Recognition of a cupin domain by a nanobody

The target was a cupin domain-containing protein from Pseudomonadota. Its site brought together strands, loops and a helical stretch, with aromatic and aliphatic side chains lying beside several glutamates.

Target sequence: MLVYECPAGFGPVRHLHRDDDEILLMERGTIAVWTPLECRTAGPGDVVMLPKGVPHAWRSYGDERVRFQVIVTPGEFEPFFERIVERNLTLADQAELVTVASEAGMDIIGPALNDEEVAAIRAGGRV

Starting nanobody: EVQLVESGGGLVRAGGSLRLSCAASLRTFTGFGLVIGWFRQDPGKEREFVAAILWRSGVTSYPDSVKGRFTISKDNARNAVYLQMNNLKPEDTAVYYCAVQDLWLGNPEGYYYWGQGTQVTVSS

Predicted complex (target, then binder):
């Protein structure tokens, strides 16, 4: 279990974990959450369930730093990030990032949520 | 907010050593892909990557120009990152900046918090 904290306006690309379930336990701040079937917001005290095989993304918004606990089972995220640093890759290296993600059991399937998409989710819409 | 303060720069003769420090105002660095890096810049040139460390695991990366001479390290208790620079050469003269990014949750522009810089001058 890991503690995650970031400013508003940050979030991962749309992706799935082939073998890992992910659970977010929201402590502070708010995020917009996307899956193909459902979009929602989550704030303090909420639990976000992100089952393996289901594509998802989230993005923090508002005026507060976001803080939540992350449970990932059974896998580990660090090999993906370690390989990126070891290979000196940046976000500009998209094809290589897709390959490294796949080696770590993750499929990148689309871009991160943008500001317009976050606004739509906050208004109760889907994207 | 993150504030980054570099220190440890100065004048040194070729072959000498310096240790740069980067102190963060954050209480903790957290996140899966949190990376702290060092960059350097000559006047009129673009910033050049020098070193990076993945905060959680301690994995590091360097370009060939400094590999074997420079070492990045961290101190969790002090929320600090260091750059040990050995066998310095005149071409290492530059302003050195520390910076922060997150490899997964990052801004498309890469590193998004930067320090003010510290001057390193290596004389012949």
């Amino acid at each position: 279990m890991l503690v995650y904290e970031c400013p508003a306006g940050f979030g991962p690309v749309r992706h799935l974990h082939r073998d890992d379930d992910e659970i977010l336990l929201m402590e502070r701040g708010t995020i917009a959450v996307w899956t193909p079937l459902e979009c929602r917001t989550a704030g303090p005290g909420d639990v976000v369930m992100l089952p393996k095989g289901v594509p998802h993304a989230w993005r923090s918004y508002g005026d507060e730093r976001v803080r939540f606990q992350v449970i990932v089972t059974p896998g580990e995220f660090e090999p993906f990030f370690e390989r990126i640093v070891e290979r000196n890759l940046t976000l500009a290296d998209q094809a290589e990032l897709v390959t490294v993600a796949s080696e770590a059991g993750m499929d990148i399937i689309g871009p991160a949520l943008n500001d317009e998409e976050v606004a739509a989710i906050r208004a109760g819409g889907r994207v | 907010e993150v504030q980054l303060v570099e220190s440890g720069g100065g004048l040194v003769r070729a072959g000498g050593s310096l240790r740069l420090s980067c102190a963060a105002s954050l209480r903790t660095f957290t996140g899966f892909g949190l990376v702290i890096g060092w960059f350097r810049q000559d006047p009129g040139k673009e910033r050049e990557f020098v070193a990076a460390i993945l905060w959680r695991s301690g994995v590091t990366s360097y370009p060939d120009s400094v590999k074997g001479r420079f070492t990045i390290s961290k101190d969790n208790a002090r929320n600090a990152v260091y750059l040990q620079m050995n066998n310095l050469k005149p071409e290492d003269t530059a302003v050195y900046y520390c910076a922060v990014q997150d490899l997964w949750l990052g801004n498309p522009e890469g590193y998004y918090y930067w320090g003010q810089g510290t001057q390193v001058t290596v004389s012949s």

Every structure and binding outcome here came from computation rather than experiment. Numbering runs sequentially along each chain, not by an antibody scheme. Each candidate carried substitutions in the template, the best binder so far.

The first candidate combined Gly33→Arg in CDR1 with Pro108→Gln in CDR3, whose original residues grazed target Phe81 and Leu91, respectively. The pair was a probable impairment. Arg33 lay against target Tyr4 and Phe81, while Gln108 remained marginal. Placing a charge among aromatic rings may have cost more than the contact repaid.

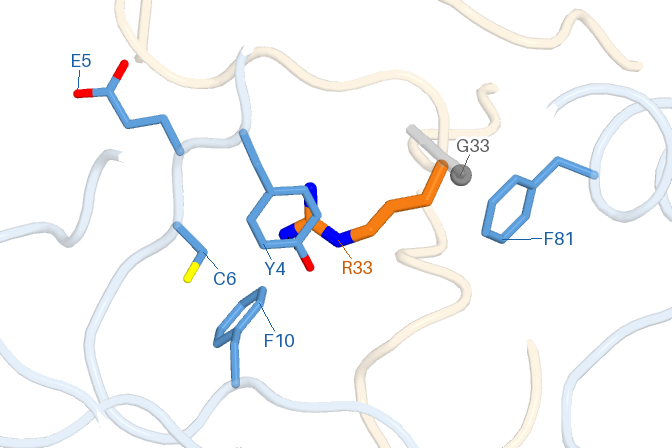
Gly33→Arg near target Tyr4 and Phe81, with the old residue gray, the new one orange and the target's residues blue. Throughout, dashed lines are the polar contacts of just the one model drawn; the text goes by what most predictions agree on, which may be fewer bonds.

Ser61→Leu in CDR2 and Asp102→Pro in CDR3 replaced residues that hydrogen-bonded to the target, serine to the Val85 backbone and aspartate to Tyr4. The predicted outcome was a large loss of affinity. No reliable pose emerged. Neither new side chain could form those bonds, and proline may also have distorted the loop.

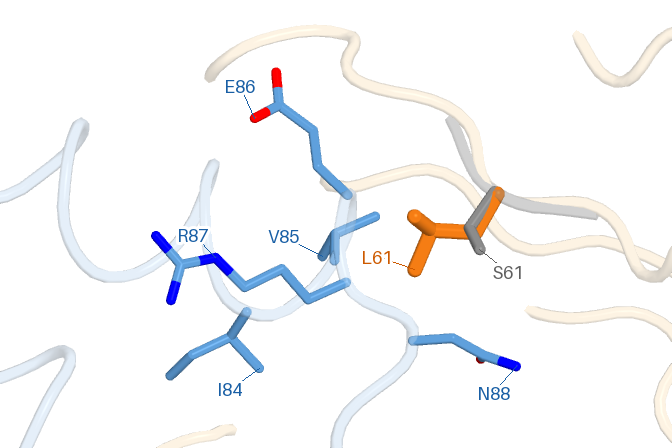
Ser61→Leu, laid onto the template's pose, near target Val85, Glu86 and Asn88.

Phe32→Tyr in CDR1 came with Trp104→Leu in CDR3. The phenylalanine had touched target Leu2, Val70, Phe77 and Phe81, while the tryptophan spanned Pro12, Val13, His15, Phe80, Phe81 and Ile108. These substitutions were expected to weaken binding. Tyr32 kept most of its neighbours, but Leu104 reached only target Tyr4 and Phe81, so lost nonpolar contact may have gone uncompensated in this combination.

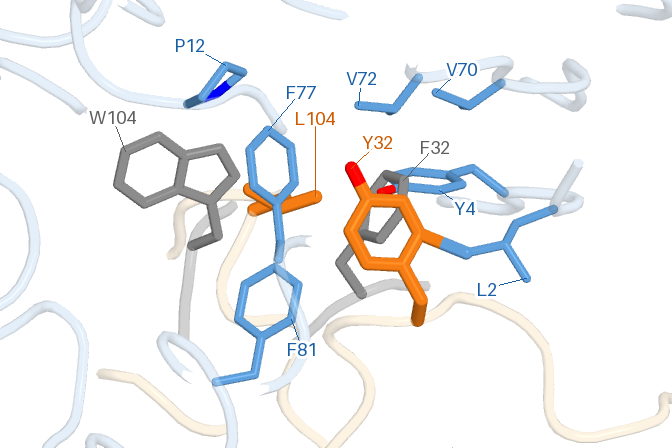
Trp104→Leu and Phe32→Tyr among target Leu2, Tyr4, Phe77 and Phe81.

Trp104→Val and Leu105→Tyr changed that same tryptophan and its neighbour, which had rested on target Tyr4, Trp58 and the loop from Phe10 to Pro12. The computed outcome was a gain in binding, and this candidate became the template. Val104 met target Tyr4 and Trp58, Tyr105 met Gly9 and Phe10, and binder Ser57 gained a hydrogen bond to target Glu82. Tryptophan's broad contact was thus dispensable, perhaps because the new pair let the other loops settle better.

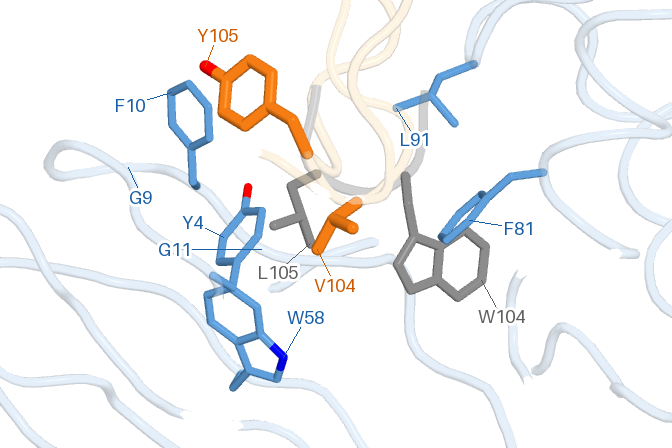
Trp104→Val and Leu105→Tyr beside target Tyr4, Gly9, Phe10 and Trp58.

Val104→Phe and Gly106→Leu replaced the new valine and a CDR3 glycine that shared a backbone hydrogen bond with target Gly11. The variant was predicted to bind worse. Both side chains found hydrophobic partners, but the pose shifted and binder Asp102 lost its bond to target Tyr4. The combined bulk may have displaced the loop.

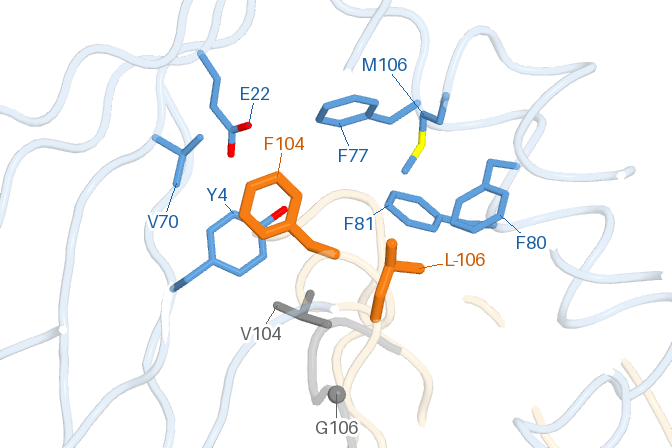
Val104→Phe and Gly106→Leu among target Tyr4, Phe77, Phe80, Phe81 and Met106.

Ser57→Arg in CDR2 accompanied Gln101→His and Tyr105→Met in CDR3. On the target, the serine had bonded to Glu82, the glutamine had bonded to the Leu89 backbone, and the tyrosine had touched Gly9 and Phe10. The prediction was an impairment. Arg57 formed a salt bridge with target Glu82 and Met105 a backbone bond with Gly11, but His101 held no stable contact, a loss that possibly outweighed those gains.

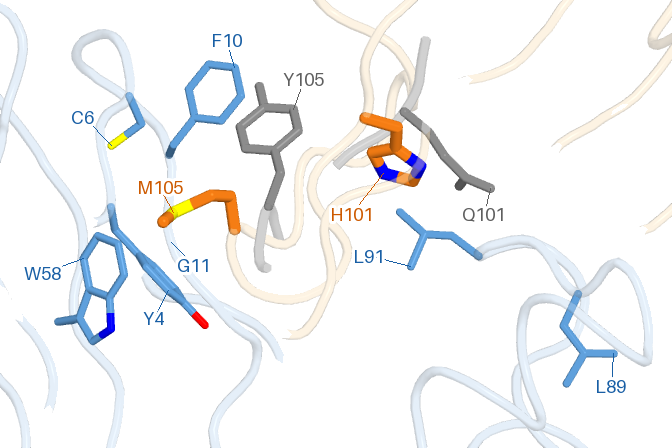
Tyr105→Met and Gln101→His with target Phe10, Gly11, Trp58 and Leu89.

Asp102→Asn, Val104→Asp and Gly110→Ala all lay in CDR3. The aspartate and valine had both engaged target Tyr4, while the glycine brushed Thr90 and Leu91. A loss of affinity was predicted. In a shifted pose, Asp104 took over the hydrogen bond to target Tyr4, and the other new residues made no lasting contact. Moving the carboxylate into a more hydrophobic setting probably carried a desolvation cost.

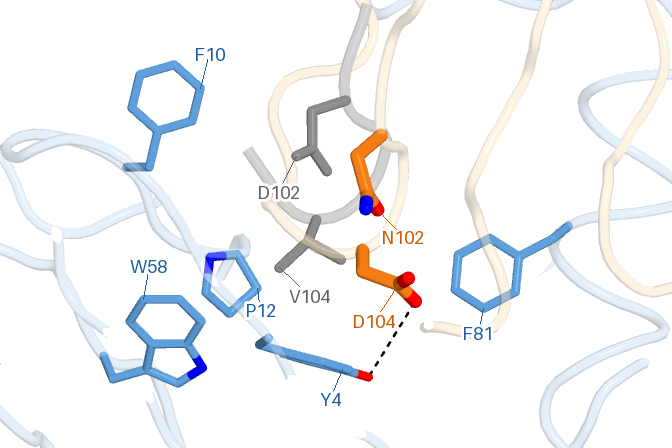
Val104→Asp and Asp102→Asn near target Tyr4, Phe10 and Trp58.

Phe32→Tyr was then joined by Val35→Phe, also in CDR1, and Tyr105→Gln. The original residues had touched, respectively, the target's hydrophobic patch around Phe77, its helical Val85, and its Gly9 and Phe10. The combination was expected to make binding far weaker. The binder could not be placed with confidence, so crowding of target Val85 by the new ring at position 35 was only a conjecture.

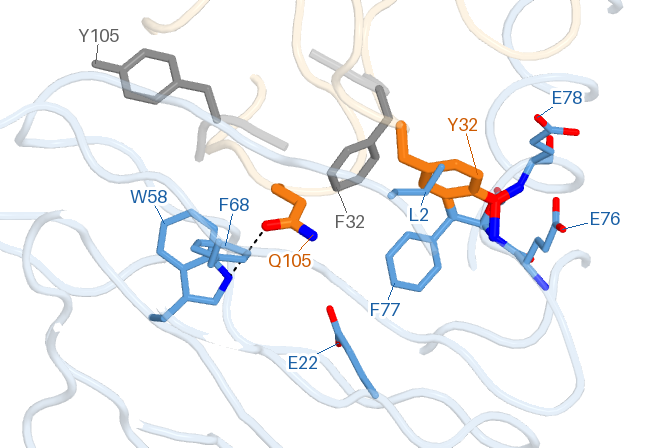
Phe32→Tyr and Tyr105→Gln with target Leu2, Trp58, Phe68 and Phe77.

Ser57→Asn alone altered the CDR2 residue bonded to target Glu82. The modelled outcome was no real change in binding, and the template stood. Asparagine kept the hydrogen bond, suggesting that either small polar side chain could serve.

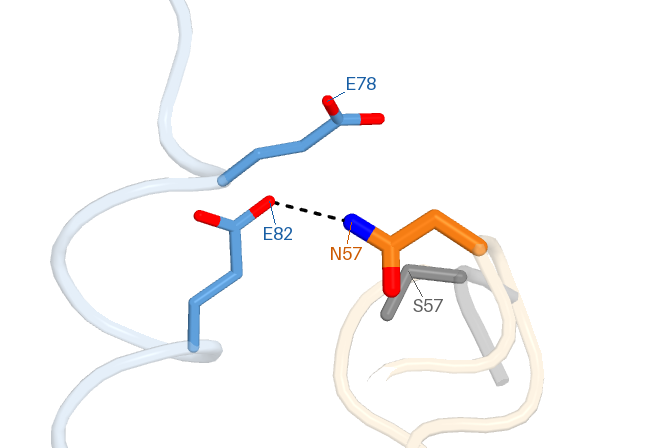
Ser57→Asn beside target Glu78 and Glu82.

Another candidate combined Phe32→Tyr, Tyr105→Leu and Gly106→Leu. The phenylalanine had lain between the target's first strand and helix, while the tyrosine and glycine held its loop from Gly9 to Gly11. This variant was predicted to bind better and became the template. Tyr32 kept nearly the same neighbours. The restored Leu105 covered target Phe10 to Pro12 and made a backbone hydrogen bond with Val13, while Leu106 reached target Val13, His15 and Phe80. Since Tyr32 and Leu106 had each appeared in poorer candidates, the benefit probably depended on context, perhaps on two leucines following a compact Val104.

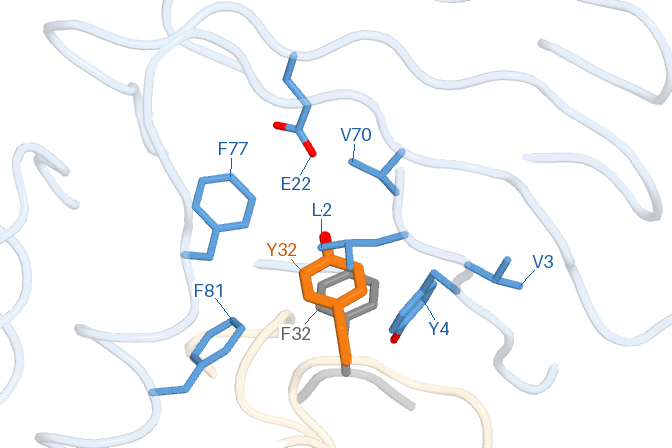
Phe32→Tyr among target Leu2, Tyr4, Val70, Phe77 and Phe81.

Thr30→Ile, Val59→Ala and Leu106→Phe changed one residue in each CDR. The threonine had hydrogen-bonded to target Glu5, the valine had touched Glu82, Val85 and Glu86, and the leucine Val13, His15 and Phe80. Together they were a probable impairment, and a large one. Ile30 bonded to target Glu5 through its backbone and Phe106 found hydrophobic partners, but Ala59 retained only Glu82. Thinner cover of the helix or excess bulk at 106 could have been responsible.

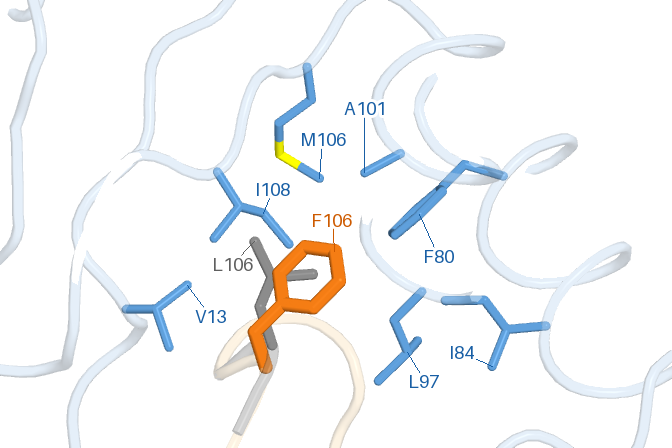
Leu106→Phe near target Val13, Phe80, Met106 and Ile108.

Arg27→Asp in CDR1 was paired with Tyr113→Trp in CDR3. The arginine had sat near the like charge of target Arg65, and the tyrosine had skimmed Pro7 and Phe10. Predicted affinity was about the same, and neither was kept. Asp27 scarcely reached target Arg65, while Trp113 leaned on Phe10. These positions may have been too peripheral to matter much.

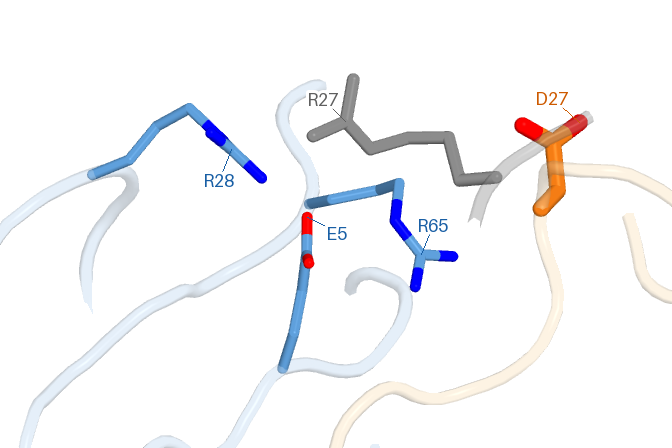
Arg27→Asp near target Glu5, Arg28 and Arg65.

Val35→Ala shortened the CDR1 side chain resting on target Val85. It was expected to make binding far tighter, and the candidate became the template. Ala35 itself hardly touched Val85, but binder Leu54 regained contact with that residue, and binder Tyr32 added a backbone hydrogen bond to target Val3. Removing two methyl groups apparently let the surrounding residues seat more closely.

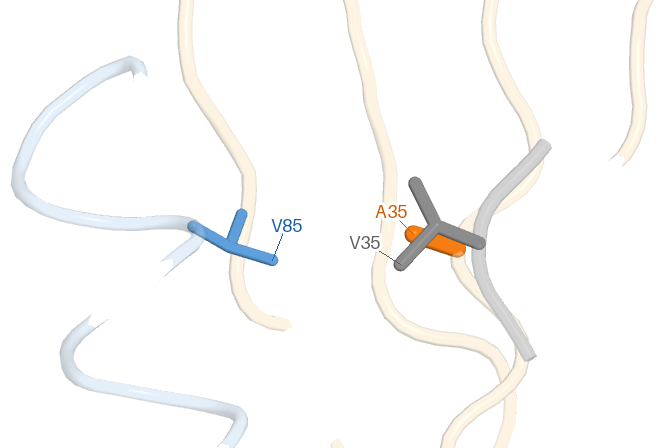
Val35→Ala beside target Val85.

Leu54→Phe changed the CDR2 residue lying against target Phe81, Glu82 and Val85. The computed outcome was a large loss of binding. With no dependable pose, contacts could not explain it, though a rigid ring may have been too large for the space against the helix.

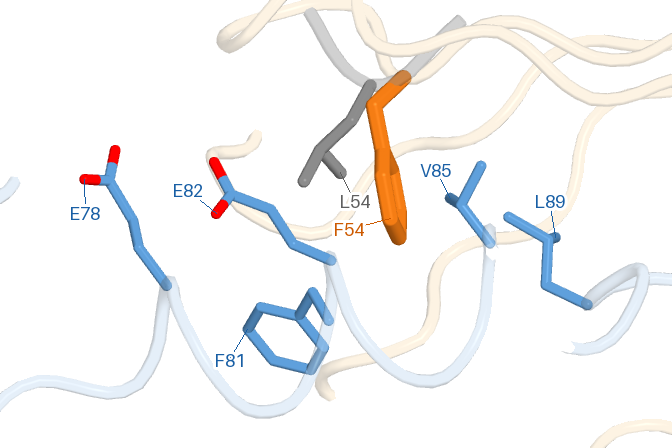
Leu54→Phe with target Phe81, Glu82 and Val85.

Pro108→Phe replaced a CDR3 proline that now rested on target Gln94. The variant was predicted to bind worse. Phe108 reached target Phe80, Leu91, Leu97 and Ile108, but binder Thr30 lost its bond to target Glu5, and binder Tyr32 its packing against Val3. Accommodating the ring may have loosened CDR1 from the strand.

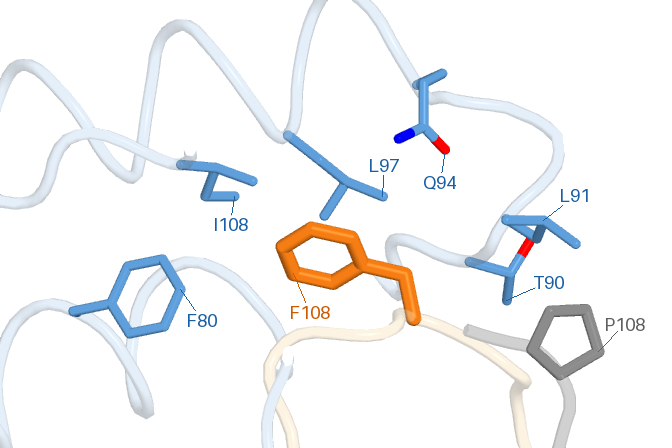
Pro108→Phe, with the template laid onto the new pose, near target Phe80, Leu91, Gln94 and Leu97.

The best design was the Val35→Ala candidate, which also carried Phe32→Tyr, Trp104→Val and Gly106→Leu, with position 105 back at leucine. It was predicted to bind far better than the starting nanobody, through a confidently modelled interface.

Final nanobody: EVQLVESGGGLVRAGGSLRLSCAASLRTFTGYGLAIGWFRQDPGKEREFVAAILWRSGVTSYPDSVKGRFTISKDNARNAVYLQMNNLKPEDTAVYYCAVQDLVLLNPEGYYYWGQGTQVTVSS

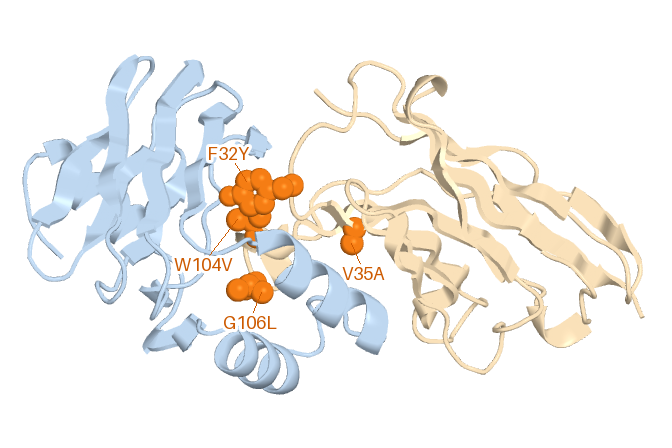
The final complex, with the target pale blue, the binder pale orange and side chains that differ from the start as orange spheres.

The predictions favored a binder that held the target's strand, helix and loop together. An aromatic residue at binder position 32 bridged strand and helix, with Thr30 and Asp102 hydrogen-bonding to target Glu5 and Tyr4. Along the helix, the preferred binder had a small residue at 35, aliphatic Leu54 and Val59, Arg56 opposite target Glu78, a small polar residue at 57, and Ser61 bonded to the target backbone. In CDR3, Gln101 engaged target Thr90 and Leu91, and a compact Val104 sat among leucines at 103, 105 and 106, although these preferences were never tested singly.

The predictions disfavored phenylalanine at 54 or 108 and, less certainly, charge at 33 or 104, bulk at 35, and loss of the polar anchors. Added local contact often came with weaker predicted binding, whereas the clearest gain came from trimming a single side chain.